# Reading a nanobody interface on an ACT domain-containing protein

The target is an ACT domain-containing protein from Eubacteriales.

Target sequence: MQLQQISVFLENKSGRLSRVTQLLKESDIDILALCVADSNEYGILRMIVDKPAKAMEELEKAKFTVSLTQVIGVAIPDNAGGLSTVIELLAKQHISMEYIYAFTSRKIGEAIIILRVEDTQSAIDILTSHNVKLITHKEFLRE

Starting nanobody, numbered sequentially along the chain: QVQLVESGGGLVQPGRSLRLSCAASGYSIKYDILAWYRQAPGKQRELVASIGSSGFAKYADSVKGRFTISRDNGKNTVYLQMNSLKPEDTAVYYCNVVEPNYWGQGTQVTVSS

The predicted pose of the binder on its target:
């Protein structure tokens, strides 16, 4: 029930993002979701791709420092209460969230969030027991 | 609670070696990008080395061939082997989990005759 996220270390932010996207295009790898997180010292590109193992291999060949991380995809109602319900549920169960990013689903009335938590399986169990819709890799490919 | 604790710093003569360790607690580093940074007095913090989840390592030009980053996921620890130390390597060295961005307190390395 987890998604695999690729994280790419953008040590020097200038021009590195375009190199990554060009490399994936040349390797026939689709980016399904992405988020760029900046800090004072560096950038991080977070991606969900269709071929994560191939992407890891190609990025390392190109001398990028990368990691493959487990994350949770959640479909929520695209309204004021949807996200807060998920956040409050995990907080009540003392599941620490490391980060979250969101994008609009192609389905009207739905948003998709990607969340990284410290205890992935406990979060999955809690969310599913409360009828929160999780997005599998195959479902994400059809978006 | 996540903590990163660096150790192994000290005062050494030029040409000598040190091995820095960074032990993580409260967090498993197995799936993360890890890095060592250093900061000399009056200078900006600079990346020294990084290592991906598969073990692929990358180095700043100033330390390439002299420094080696490694990880031991079983011990939840990242290392920096520093050989052929020079006075310009004098700095506070910080370990970093790049994502989700955890930092250690730093360990001082001083290279002086």
């Amino acid at each position: 029930m987890q998604l695999q996220q690729i994280s790419v270390f953008l040590e020097n932010k200038s021009g590195r993002l375009s190199r990554v996207t060009q490399l994936l295009k040349e390797s026939d790898i689709d980016i399904l979701a992405l988020c760029v997180a900046d800090s004072n010292e560096y950038g991080i590109l977070r991606m969900i791709v269709d071929k994560p193992a191939k992407a890891m291999e190609e990025l390392e060949k190109a001398k990028f420092t990368v990691s493959l991380t487990q994350v949770i995809g959640v479909a929520i109602p695209d309204n004021a209460g949807g996200l807060s319900t998920v956040i409050e549920l995990l907080a009540k169960q003392h599941i620490s969230m490391e980060y979250i990013y969101a994008f609009t689903s192609r389905k009207i009335g739905e948003a998709i969030i990607i969340l990284r938590v410290e205890d992935t399986q406990s979060a999955i169990d809690i969310l599913t027991s409360h009828n929160v819709k999780l997005i599998t890799h195959k479902e994400f490919l059809r978006e | 609670q996540v903590q990163l604790v660096e150790s192994g710093g000290g005062l050494v003569q030029p040409g000598r070696s040190l091995r820095l360790s960074c032990a993580a607690s409260g967090y498993s580093i197995k799936y993360d990008i890890l890095a060592w940074y250093r900061q000399a007095p009056g200078k900006q913090r600079e990346l020294v080395a990084s290592i991906g989840s598969s073990g692929f390592a990358k180095y700043a030009d100033s330390v390439k061939g002299r420094f080696t980053i490694s990880r031991d996921n079983g011990k939840n620890t990242v290392y920096l082997q520093m050989n052929s130390l020079k006075p310009e390597d004098t700095a506070v060295y910080y370990c970093n989990v790049v994502e989700p961005n955890y930092w250690g307190q730093g360990t001082q390395v001083t290279v002086s005759s």

Structures and outcomes here are all computed, not measured, so take every statement about binding as a prediction from models.

## E99V and Y102K

In the binder's CDR3, E99 packs on the target's I44, R46 and Y99 and forms a salt bridge with R46. Nearby, Y102 hydrogen-bonds to the target's E98. What happens if E99V and Y102K are made together?

Prediction: the pair ranks lower than the starting design, which stays the current lead. V99 still packs on the same three target residues but has no charge to pair with R46, and K102 finds no steady partner. The lost polar contacts probably matter, though the two changes can't be separated.

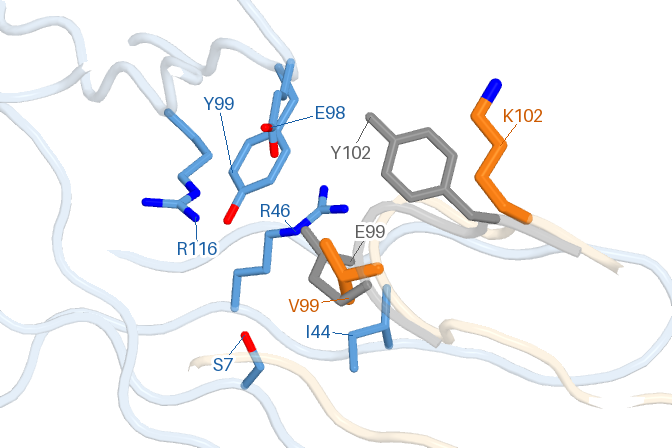
Close-up of E99V and Y102K near target residues R46, Y99 and E98, with old side chains gray, new ones orange and the target blue. Here and below, any dashes link polar atoms that lie close in one sampled model; the text goes by what most predictions agree on, which may be fewer bonds.

## S53T and N101S

S53, in CDR2, pairs backbone to backbone with the target's V66 and packs on S67. N101, in CDR3, hydrogen-bonds to the target's Y42. Does binding change with S53T and N101S?

Prediction: computed binding goes up, and both changes are carried into the current lead. T53 keeps the earlier contacts, and its side chain adds a hydrogen bond to the backbone of L68. S101 still bonds to Y42. The added bond is a likely contributor, but this step doesn't isolate it.

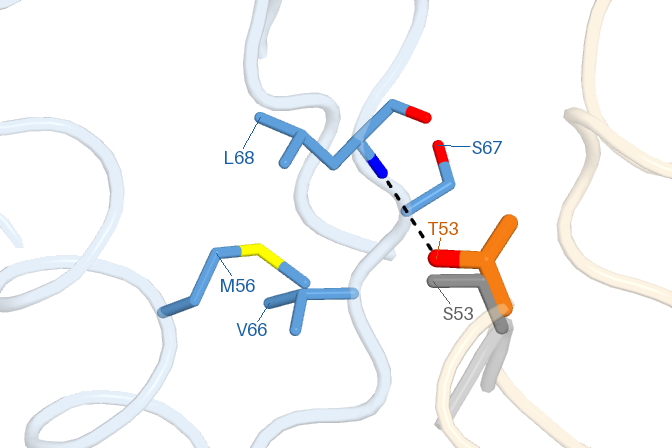
Close-up of S53T beside target residues V66, S67 and L68.

## G26A and Y102R

G26, in CDR1, lies just within reach of the target's E118, while Y102 still hydrogen-bonds to E98. Would G26A plus Y102R, which places a positive charge near two target acids, help?

Prediction: the variant is about level with the current lead, which is kept. R102 forms salt bridges with both E98 and E118, while A26 has no steady contact. Perhaps the new charge pairs merely replace what the tyrosine already supplied.

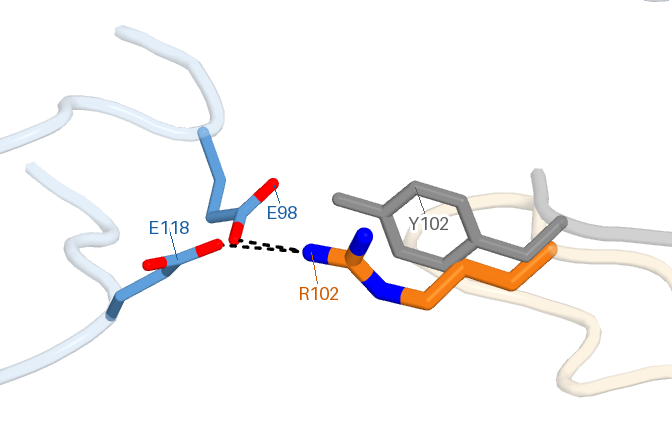
Close-up of Y102R facing target residues E98 and E118.

## P100L

P100 sits in CDR3 and packs on the target's E98 and Y99. What does P100L do, trading a rigid ring for a flexible, greasy side chain?

Prediction: P100L ranks higher and joins the current lead. L100 packs on the same two target residues, and elsewhere the binder's N96 now packs on and hydrogen-bonds to the target's Y42. Leucine's flexibility may let it settle better against this surface, an inference the contact list alone can't confirm.

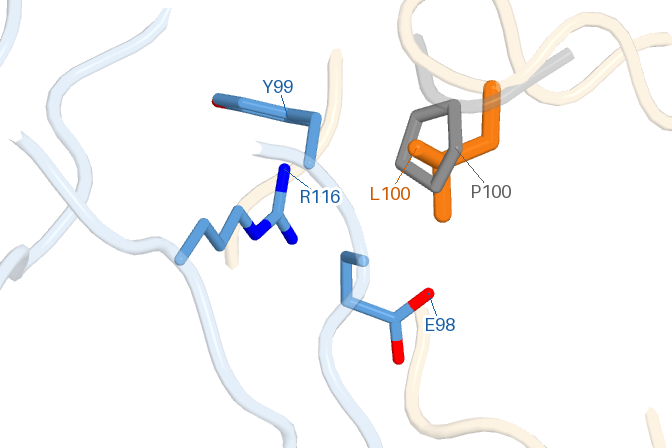
Close-up of P100L against target residues E98, Y99 and R116.

## F56V

F56, in CDR2, packs on the target's E60 and K63. Can a smaller nonpolar residue do the same job, as in F56V?

Prediction: F56V is inferior by the score, so F56 stays. V56 touches the same two target residues, but valine is smaller and lacks the aromatic ring, so it probably covers less of them. The binder's Y31 also loses its contacts with the target's T69.

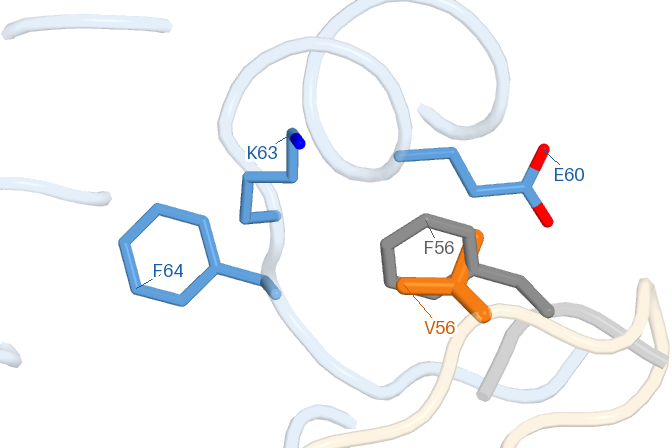
Close-up of F56V beside target residues E60, K63 and F64.

## K58N and E99D

K58, in CDR2, forms a salt bridge with the target's E11 but sits near the like-charged R16; its side chain also bonds to the backbone of K63. E99 now hydrogen-bonds to the target's S7 and S67 and pairs with R116, while its backbone bonds to R46. Are K58N and E99D, both to shorter side chains, a gain or a loss?

Prediction: the double variant is superior by the score, and both changes enter the current lead. N58 keeps the bond to the backbone of K63 and adds one to T65, away from the clash of charges with R16. D99 keeps only the backbone bond to R46. Relief at position 58 may help, but the contacts lost at 99 leave the gain partly unexplained.

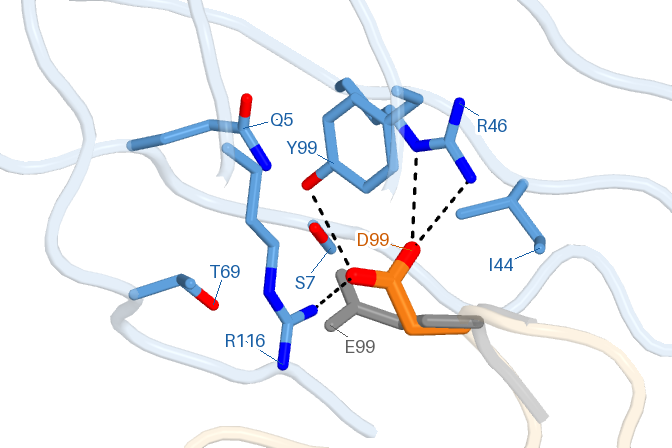
Close-up of E99D near target residues S7, R46 and R116.

## A35K and G52R

A35, in CDR1, grazes the target's F9. G52, in CDR2, lies close to the target's T65 and V66. What would A35K and G52R do, each putting a long, charged side chain where a tiny one sat?

Prediction: this variant ranks far lower, and the current lead stands. The model gives no reliable placement for the complex, so new contacts can't be read. Lack of room for the larger side chains is a reasonable suspicion, but either change could be responsible.

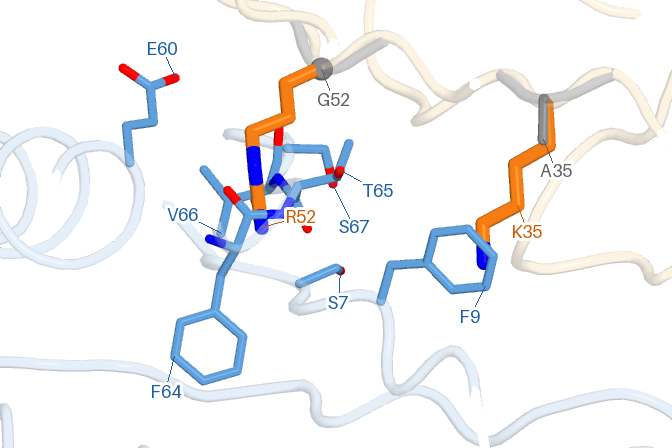
Close-up of G52R and A35K laid onto the earlier design's pose, near target residues F9, T65 and V66.

## Y31V and V97M

Y31, in CDR1, packs on the target's T69 and Q70, and its backbone hydrogen-bonds to T69. V97, in CDR3, makes slight contact with Y42. How much is lost or gained with Y31V and V97M?

Prediction: hardly anything changes, and the current lead is kept. V31 gives up the packing, and its backbone bonds to the target's R116 instead; the binder's D32 loses its salt bridge with R116. M97 still only grazes Y42. New contacts from D99 to S7 and I44 may offset the losses.

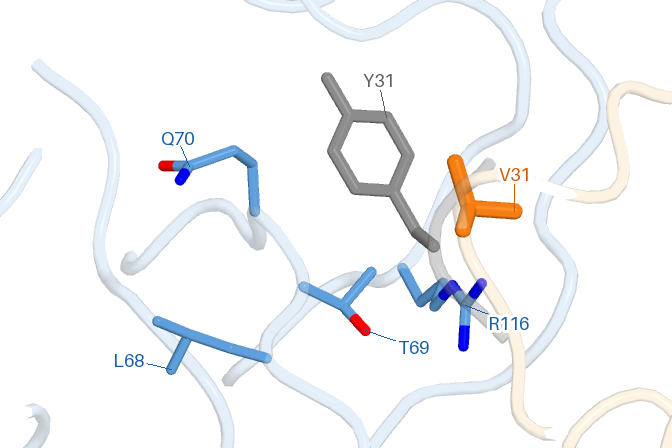
Close-up of Y31V near target residues T69, Q70 and R116.

## D32N

D32, in CDR1, forms a salt bridge with the target's R116. Does the negative charge matter, or will the neutral D32N serve?

Prediction: predicted affinity is about the same, and D32 remains in the current lead. N32 holds R116 through a hydrogen bond. A polar partner for the arginine seems to be enough here.

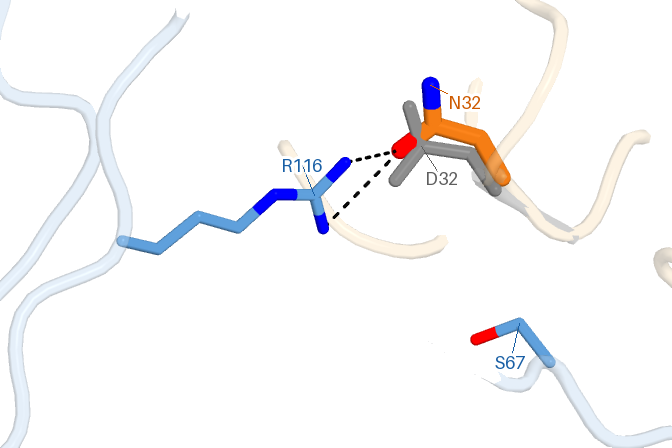
Close-up of D32N beside target residues S67 and R116.

## G52I and L100K

G52 is still close to the target's T65 and V66, and L100 packs on E98, Y99 and R116. What if G52I adds bulk in CDR2 while L100K adds a charge in CDR3?

Prediction: the pair is predicted to bind far more weakly, and neither change is kept. No dependable pose emerges, so there are no contacts to compare. Bulk at 52 and the loss of a nonpolar side chain at 100 are both plausible causes.

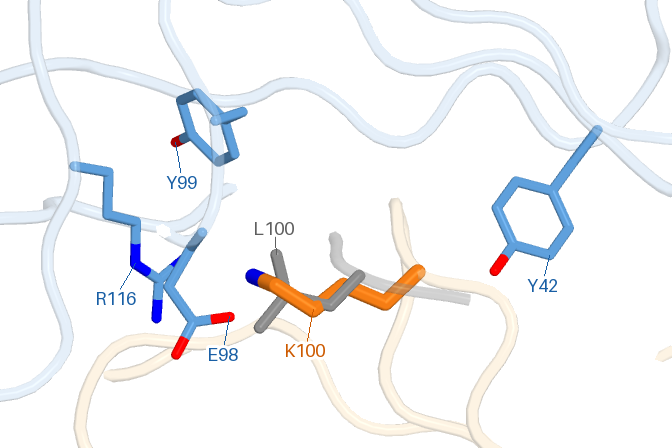
Close-up of L100K laid onto the earlier design's pose, near target residues E98, Y99 and R116.

## A35I and T53L

A35 grazes the target's F9, and T53 bonds through its side chain to the backbone of L68. Could the greasier pair A35I and T53L bind better?

Prediction: computed binding goes down sharply, so the current lead is unchanged. I35 does pack on F9 and Y42, while L53 keeps the backbone pairing with V66 but, being nonpolar, loses the bond to L68. That loss may contribute, yet it seems small beside so large a drop.

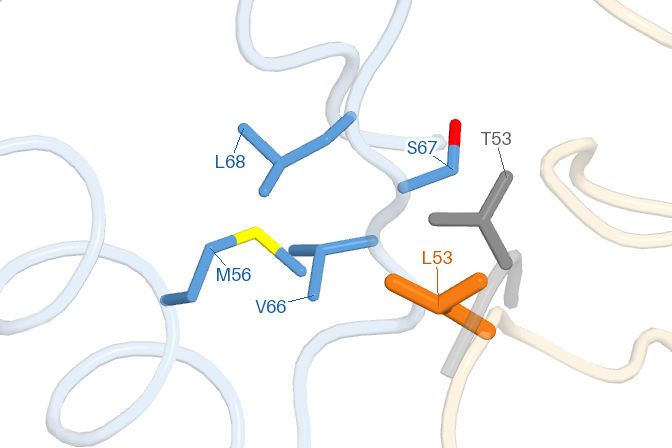
Close-up of T53L beside target residues V66, S67 and L68.

## G52Y and N96S

G52 nears T65 and V66 on the target; N96, in CDR3, packs on and hydrogen-bonds to Y42. What follows from G52Y and N96S?

Prediction: the variant ranks far below the current lead, which stays. Again the modelled complex has no trustworthy arrangement. A large ring in place of glycine may be hard to fit, but the shared step can't clear N96S.

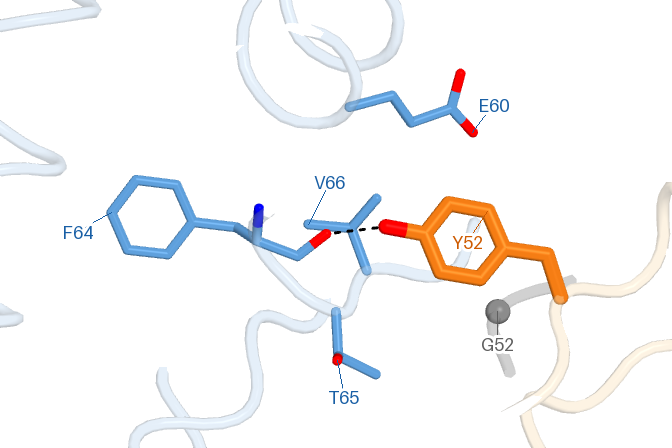
Close-up of G52Y near target residues E60, T65 and V66.

## Y31R and S50T

Y31 packs on the target's T69 and Q70. S50, in CDR2, packs on F9 and T65 and hydrogen-bonds to T65. Do Y31R and S50T shift the balance?

Prediction: no real difference appears, and the current lead is retained. R31 gains a salt bridge with the target's E98 but also sits near the like-charged R116, which may cancel the benefit. T50 preserves all of the serine's contacts.

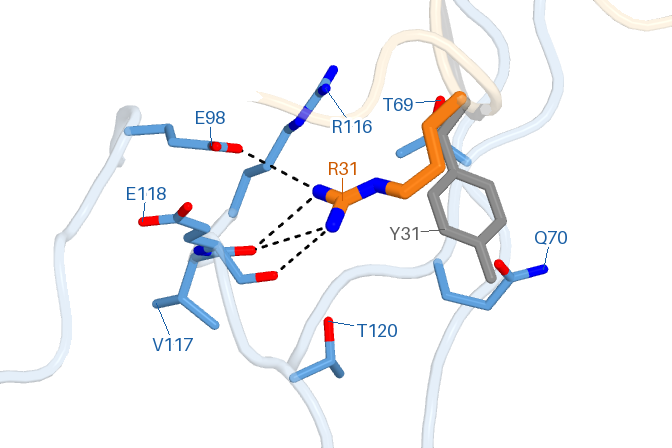
Close-up of Y31R near target residues T69, E98 and R116.

## S54H

S54, in CDR2, hydrogen-bonds to the target's E60. Is a larger side chain that can also bond, S54H, worth having?

Prediction: S54H scores on a par with the current lead, so S54 stays. H54 keeps the bond to E60 and adds packing on M56 and E60. The contacts don't show why this extra packing brings no gain.

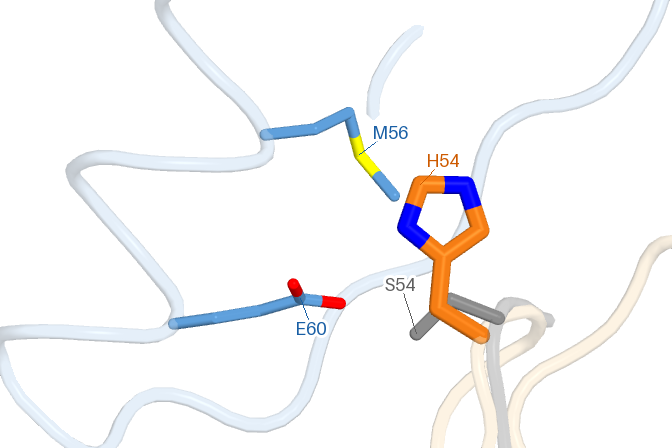
Close-up of S54H beside target residues M56 and E60.

## S50E

S50 packs on the target's F9 and T65 and bonds to T65. What if S50E puts an acid there?

Prediction: S50E ranks lower, and the current lead keeps its serine. E50 holds the same contacts but brings its negative charge close to the target's E11. Repulsion between the two is the likely cost.

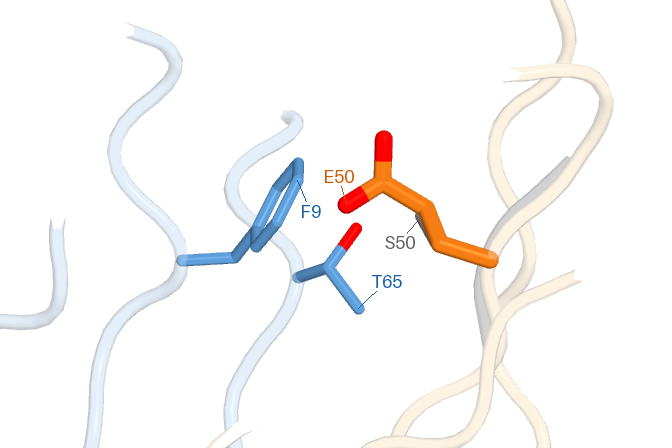
Close-up of S50E near target residues F9 and T65.

The overall best design therefore carries S53T, N101S, P100L, K58N and E99D, and ranks far higher than the start.

Final design: QVQLVESGGGLVQPGRSLRLSCAASGYSIKYDILAWYRQAPGKQRELVASIGTSGFANYADSVKGRFTISRDNGKNTVYLQMNSLKPEDTAVYYCNVVDLSYWGQGTQVTVSS

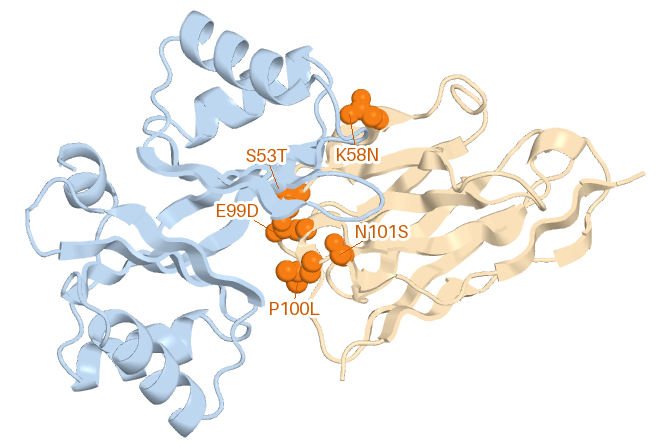
The whole final complex, with the target pale blue, the binder pale orange and the changed side chains as orange spheres.

## What this target wants from a binder

The predictions favor a CDR2 that lies snugly along the target's T65 to L68 stretch. Position 50 wants a small, neutral side chain that can bond to T65, not an acid near E11. Threonine suits 53, and asparagine suits 58, though each arrived with a partner change. Position 56 wants an aromatic ring over E60 and K63.

In CDR3, position 100 favors leucine against E98 and Y99. An acid at 99 looks preferable to valine, but it was never tested alone. At 102, tyrosine and arginine both engage E98. Serine at 101 keeps the bond to Y42.

Positions 31, 32 and 54 tolerate the changes tried, so new contacts there promise little. Avoid bulk at 52 and 35: every variant carrying it fell far behind, although always alongside another change.